# Substitutions in a nanobody against a Planctomycetota polymerase nucleotidyl transferase domain-containing protein

Target sequence: MPPLTEYKLLPEGVCTLTLAQVERLFGSFQRSDRRVKLYQQLSEYVTELRQAKLNVSLIVNGSFVMPAVDDPEDIDLILVLPRDWDSQADVRPFEYNLLSKRAIKRKYGFDVFVVRDGSPEEREWIAFFTQINVKWCQPPHDLPIDCKKGLVRITL

Starting nanobody, numbered sequentially along the chain: EVQLVESGGGLVQPGGSLRLSCTTSTSLSDIDLMGWYRQAPGKQRELVASIISNGSQNYADSMKGRFTISRDNARNTVFLEMNNLTTEDTAVYYCNAKLSTDDILPSSYWGQGTQVTVSS

Here is the predicted structure of the unmutated complex.
Amino acid sequence: MPPLTEYKLLPEGVCTLTLAQVERLFGSFQRSDRRVKLYQQLSEYVTELRQAKLNVSLIVNGSFVMPAVDDPEDIDLILVLPRDWDSQADVRPFEYNLLSKRAIKRKYGFDVFVVRDGSPEEREWIAFFTQINVKWCQPPHDLPIDCKKGLVRITL
Amino acid sequence: EVQLVESGGGLVQPGGSLRLSCTTSTSLSDIDLMGWYRQAPGKQRELVASIISNGSQNYADSMKGRFTISRDNARNTVFLEMNNLTTEDTAVYYCNAKLSTDDILPSSYWGQGTQVTVSS
Repeated sequence: MPPLTEYKLLPEGVCTLTLAQVERLFGSFQRSDRRVKLYQQLSEYVTELRQAKLNVSLIVNGSFVMPAVDDPEDIDLILVLPRDWDSQADVRPFEYNLLSKRAIKRKYGFDVFVVRDGSPEEREWIAFFTQINVKWCQPPHDLPIDCKKGLVRITL
Repeated sequence: EVQLVESGGGLVQPGGSLRLSCTTSTSLSDIDLMGWYRQAPGKQRELVASIISNGSQNYADSMKGRFTISRDNARNTVFLEMNNLTTEDTAVYYCNAKLSTDDILPSSYWGQGTQVTVSS
């Protein structure tokens, strides 16, 4: 398990965790009923991605990956497609339902931002989510205004 | 197709302020990421600020504290308020929108840009 910073945040960067580690760190019942529900939804989505044998990874973001937050609002995901993803290839309906922003939001409630591995868009979204939302810099949370956090990758 | 129209650029003295506007042809709720970028002559285009649908914001480190990005969903408009401008802020400022619509990968749309010149 990665050591937290003095502000109880993941260290800046993208660390790879298993679903079991994500459950223990962010999805445990002892923290919040909302965390248990959010983790269950994430676990269902990851399971379906694995069953479909899609060669993708997920970067998990937002207040869900901030261990000190008792009731995270939601989970934000970066869905990372292979570098060589063929945008012109036919996608089967079940694959579309697992990769489409609208379909994922409807079924699992996640906000998803889709990128190619190694693309400028991936770097831009990682930078976006590495910054702490200004609400956490206000009382009673009082994180430093220039504070940054780490993100979590789940490899399928 | 999404159309983006920037306005609000112009000539301003050092220490001055400007507000740029970017109006979109589609609802802001359908756009994954709205951003302001700038490009000075001979330089690479660089991110200034960006904002997503829930209001979360991102700034390039050198812009923090001076520039503010905001959105008005009712008017389909994103703003960039620029304060304490210096000659180094002289550039063409571009609005960018990224959205997926029916595609899995989002498409990127750019406005034509608006010139900001900071000069005595």

All structures and outcomes described here were computed rather than measured.

## Design 1: L33E and D102E

The binder's L33, in CDR1, lay against target W125 and F128, while D102, in CDR3, made a backbone hydrogen bond to target Y96. In the prediction, L33E with D102E rendered the binder far less sticky, so the starting nanobody remained the running best.

No reliable binding arrangement emerged. Placing a charge against two aromatic rings may have been costly, although neither substitution was tested alone.

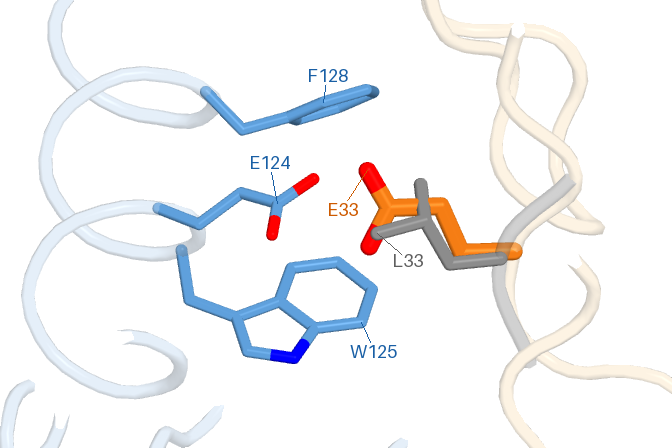
L33E overlaid on the earlier pose, with the old side chain gray, the new one orange and target E124, W125 and F128 blue. Each close-up shows one of several predicted models, with close polar atoms joined by dashes; the text follows the consensus of the predictions, so the two can differ.

## Design 2: L33F and I52T

Binder L33 and I52, in CDR2, both rested on the target's helical W125 and F128. L33F with I52T was predicted to bind more loosely than the running best and was dropped.

F33 reached only W125, and T52 had no stable contact. The smaller, more polar threonine probably covered this aromatic patch less well.

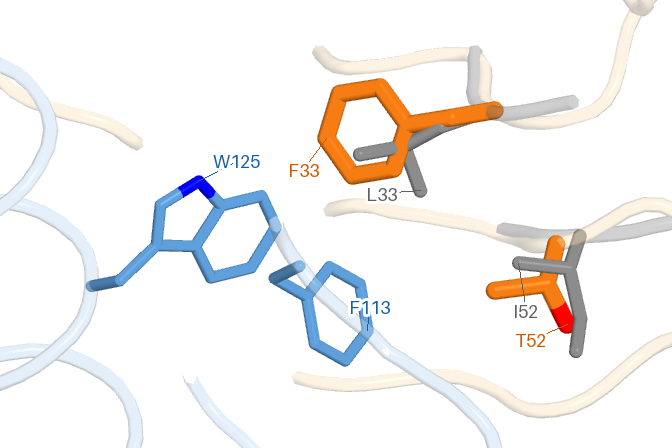
L33F and I52T near target F113 and W125, with the old binder overlaid on the new pose.

## Design 3: D32E and Y59Q

Binder D32, in CDR1, touched target K101, and Y59, in CDR2, made a backbone hydrogen bond to target Q131. Against the running best, the predicted outcome for D32E with Y59Q was a gain, and both were kept.

E32 formed a salt bridge with K101, perhaps helped by its longer reach, while Q59 made no lasting contact. Binder K98 also switched its salt bridge from target E124 to E121, leaving the source of the gain uncertain.

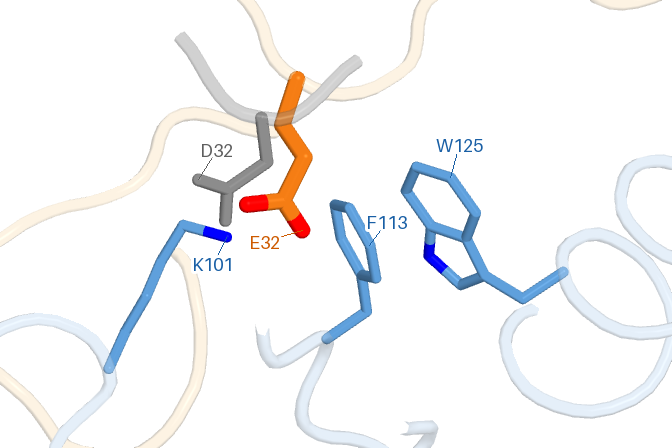
D32E beside target K101, F113 and W125.

## Design 4: N58R and S107V

Binder N58, in CDR2, leaned on target F128, whereas S107, in CDR3, had no regular partner. The computed binding call for N58R with S107V was a gain, making this the running best.

R58 formed a salt bridge with target E124 and lay along A127, F128 and Q131. V107 remained unengaged, which suggested, without proving, that arginine's reach and charge mattered more.

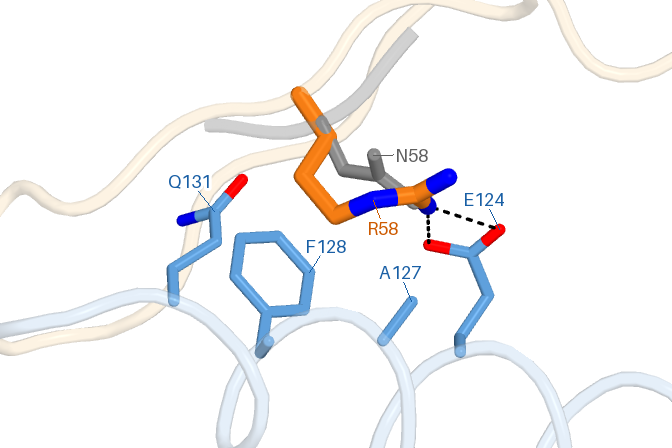
N58R with target E124, A127, F128 and Q131.

## Design 5: S56E and L105Q

Binder S56, in CDR2, touched target F128, and L105, in CDR3, nestled against the target's strand residues L81, V114, V115 and R116. Placed in the running best, S56E with L105Q seemed strongly unfavorable to predicted binding and was discarded.

The binder shifted, Q105 disengaged, and E56 sat near target D74 and D76. Charge repulsion and lost hydrophobic packing were both plausible causes.

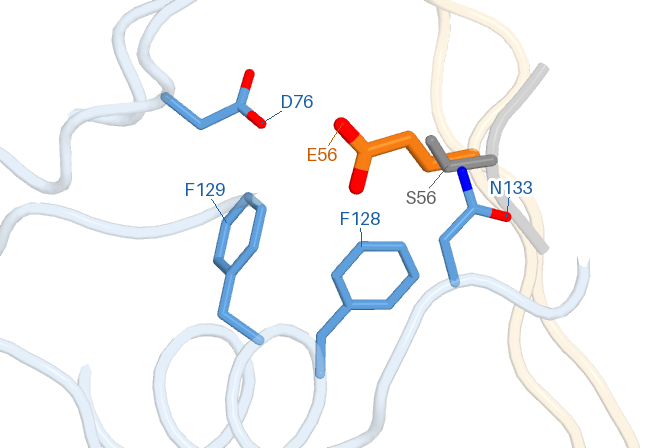
S56E near target D76, F128, F129 and N133, with the old binder overlaid on the new pose.

## Design 6: E32F and I104Y

Binder E32 now only grazed target K101, F113 and W125, while I104, in CDR3, contacted target V91 and L99. E32F with I104Y made the modelled binder much less sticky, and neither was kept.

F32 packed against those same neighbors, and Y104 added contacts, including a hydrogen bond to target W85. However, the binder moved, and its L47 and S50 lost target E124. The rings may have fitted only by displacing the wider interface.

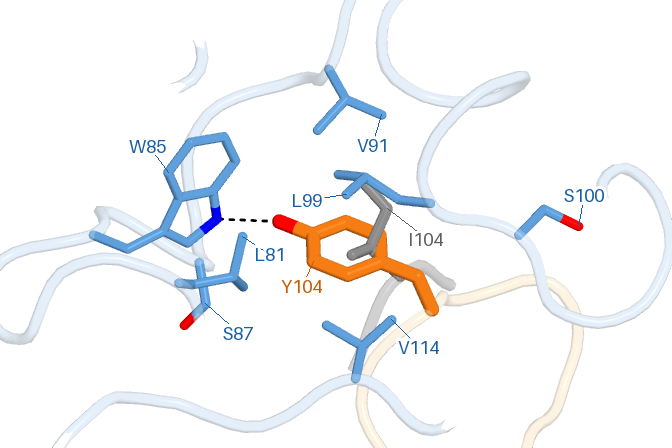
I104Y among target L81, W85, V91, L99 and V114.

## Design 7: I52N and L105A

Binder I52 covered target W125 and F128, and L105 covered the target's strand patch. I52N with L105A was flagged as probably far looser in the prediction and was set aside.

No dependable pose was found. Removing hydrophobic surface from both patches likely left too little to anchor the binder.

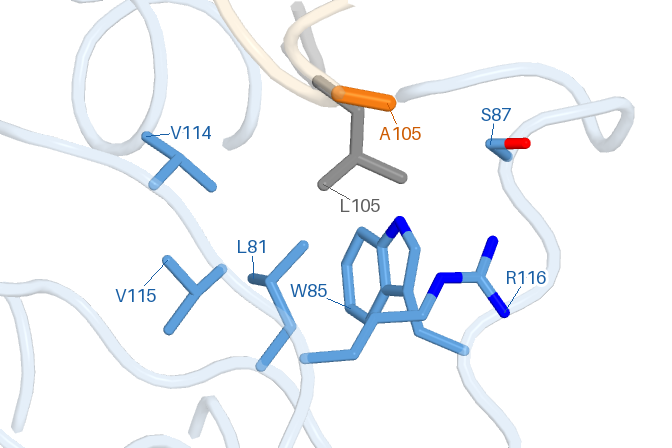
L105A with target L81, V114, V115 and R116.

## Design 8: R58I, D102E and L105Y

Binder R58 paired with target E124, D102 bonded to target Y96 and R102, and L105 occupied the strand patch. Relative to the running best, the computed outcome for R58I, D102E and L105Y was a loss, so none was retained.

I58 preserved some packing but could not form a salt bridge, while E102 still paired with R102. Y105 contacted target L81, W85 and S87, leaving V114 through R116. Either that departure or the missing bridge could have contributed.

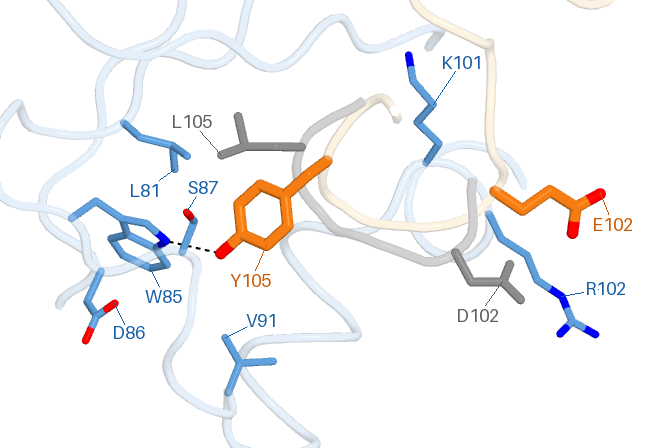
L105Y and D102E with target L81, W85, S87 and R102.

## Design 9: K98I, S100A and D102N

In the binder's CDR3, K98 and D102 formed salt bridges with target E121 and R102, respectively, and binder S100 brushed target K101. The predicted binding call for K98I, S100A and D102N was a loss, and the running best stood.

I98 still touched E121, N102 hydrogen-bonded to R102, and A100 remained peripheral. Neutralizing both charged partners was the likely cost.

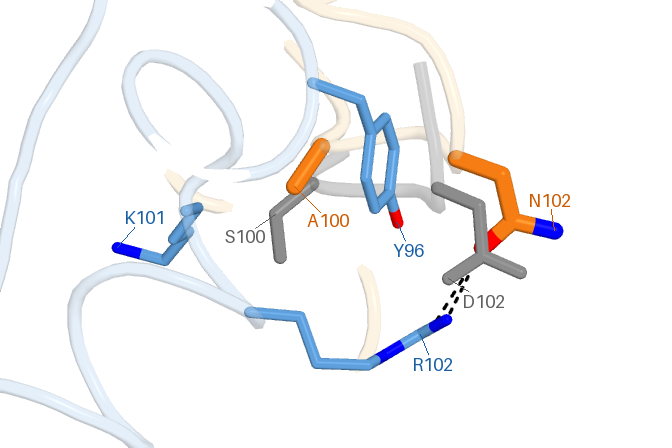
D102N and S100A near target Y96, K101 and R102.

## Design 10: L105F and P106G

Binder L105 sat on the strand patch, and its neighbor P106 skimmed target V114. L105F with P106G appeared highly unfavorable to modelled binding and was not adopted.

F105 retained leucine's partners and added target W85, yet the binder shifted and lost contacts with target E124 and F128. Phenylalanine's bulk or glycine's flexibility may have unsettled the loop.

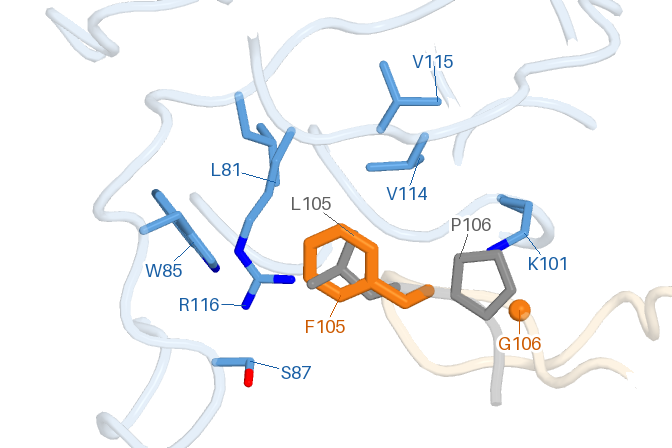
L105F and P106G with target L81, W85, K101 and V114 through R116.

## Design 11: R58K and D102S

Binder R58 and D102 held salt bridges to target E124 and R102, respectively. R58K with D102S left the binder far less sticky in the prediction, so both were dropped.

K58 touched target F128 and Q131, and S102 kept the backbone bond to target Y96. Both bridges vanished, as did that from binder K98 to target E121. Conserving positive charge was apparently not enough to preserve arginine's pairing here.

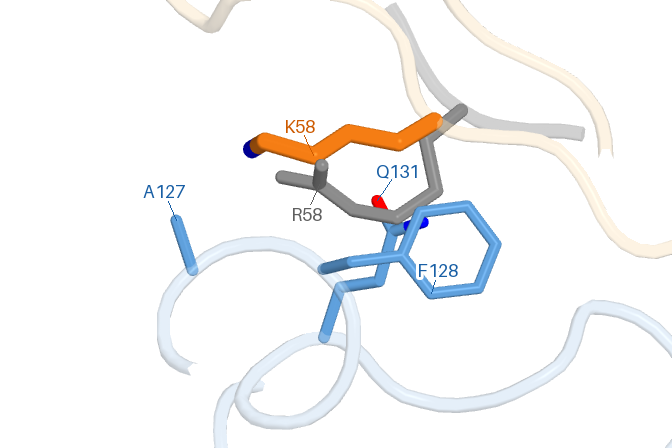
R58K near target A127, F128 and Q131, with the old binder overlaid on the new pose.

## Design 12: E32D, L33M and P106Q

These binder residues made only glancing contacts: E32 with target K101, F113 and W125, L33 with target E124, W125 and F128, and P106 with target V114. The combination of E32D, L33M and P106Q was predicted to bind more tightly and became the running best.

The restored D32 formed a salt bridge with K101, and flexible M33 settled onto W125 and F128. Q106 lay along target F113 through V115, bonding backbone to backbone with V114 and also hydrogen-bonding to W125. All three seemed to fit more closely, so none earned sole credit.

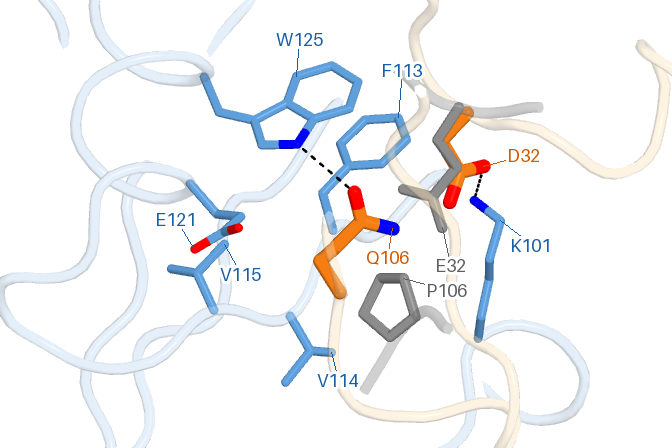
P106Q and E32D with target K101, F113, V114, V115 and W125.

## Design 13: S56L and R58S

Binder S56 touched target F128 and hydrogen-bonded to N133. Binder R58 lay along target A127, F128 and Q131, now without its salt bridge. The predicted outcome for S56L with R58S was a wash, leaving the running best unchanged.

L56 contacted N133, and S58 still reached F128 and Q131. Arginine may have mattered less once it no longer paired with target E124.

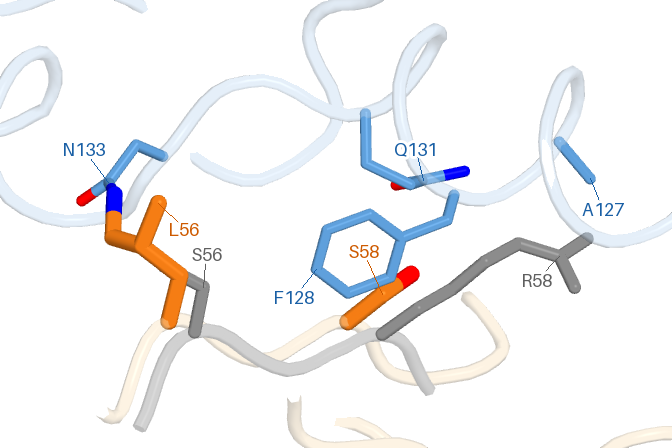
R58S and S56L with target A127, F128, Q131 and N133.

## Design 14: D103E and L105S

Binder D103, in CDR3, hydrogen-bonded to target Y96 and S100 and the backbone of K101 and R102. Binder L105 rested on target V115 and R116. The computed binding call for D103E with L105S was a loss, and neither was carried forward.

In a shifted pose, E103 merely touched target S100, and S105 had no stable partner. Glutamate may have been too long for the network, and serine too small and polar for the strands.

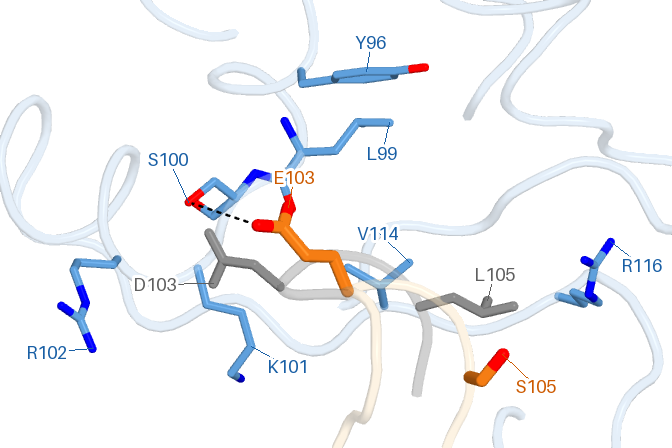
D103E and L105S with target Y96, S100, K101, R102 and R116.

## Design 15: K98R and D103L

Binder K98 touched target E121 and paired with E124, while binder D103 held its hydrogen-bond network. In the running best, K98R with D103L seemed very unfavorable to predicted binding and was rejected.

R98 preserved lysine's contacts, but L103 only rested against target Y96. Loss of the polar network was the likelier cause, though it was not isolated.

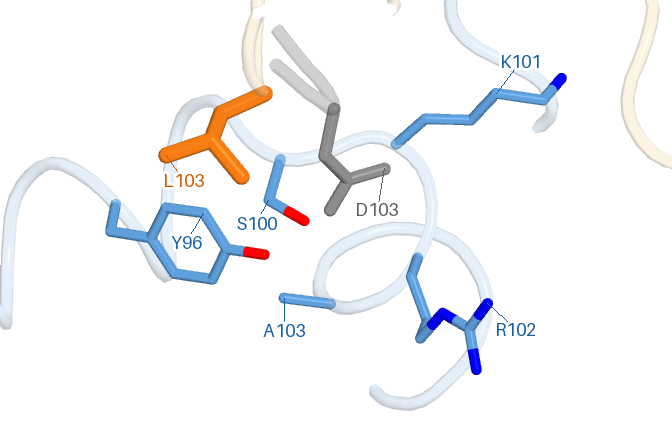
D103L beside target Y96, S100, K101 and R102.

## The overall best and what the target favored

Design 12 was best overall, with far better predicted binding than the start. It carried L33M, N58R, Y59Q, P106Q and S107V, with position 32 back at aspartate.

Final sequence: EVQLVESGGGLVQPGGSLRLSCTTSTSLSDIDMMGWYRQAPGKQRELVASIISNGSQRQADSMKGRFTISRDNARNTVFLEMNNLTTEDTAVYYCNAKLSTDDILQVSYWGQGTQVTVSS

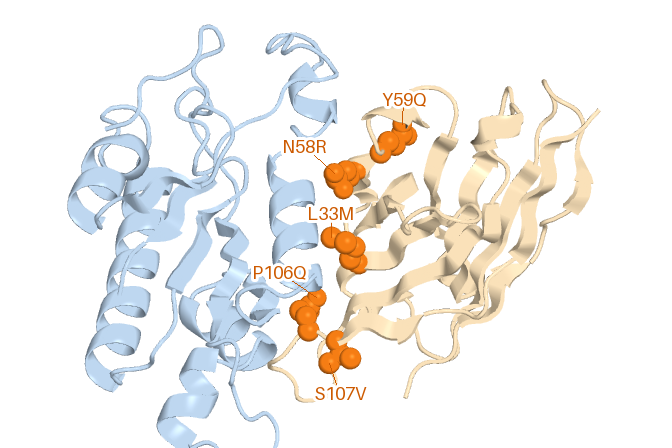
The final complex, with the target pale blue, the binder pale orange and side chains differing from the start as orange spheres.

The predictions favored medium-sized hydrophobic binder residues: M33 and I52 over target W125 and F128, I104 against target Y96, L99 and V114, and L105 on the strands. Around them, they favored binder D32 opposite target K101, a positive residue at binder position 98 near target E121 and E124, and hydrogen bonding from binder D103 and Q106. Arginine suited binder position 58, although it appeared replaceable in the final setting.

Because substitutions came in groups, the warnings remained inferences. The predictions argued against making the hydrophobic positions polar or aromatic, placing an acid at binder position 56, and removing salt bridges or the D103 network. Extra local contacts did not pay when the rest of the binder shifted.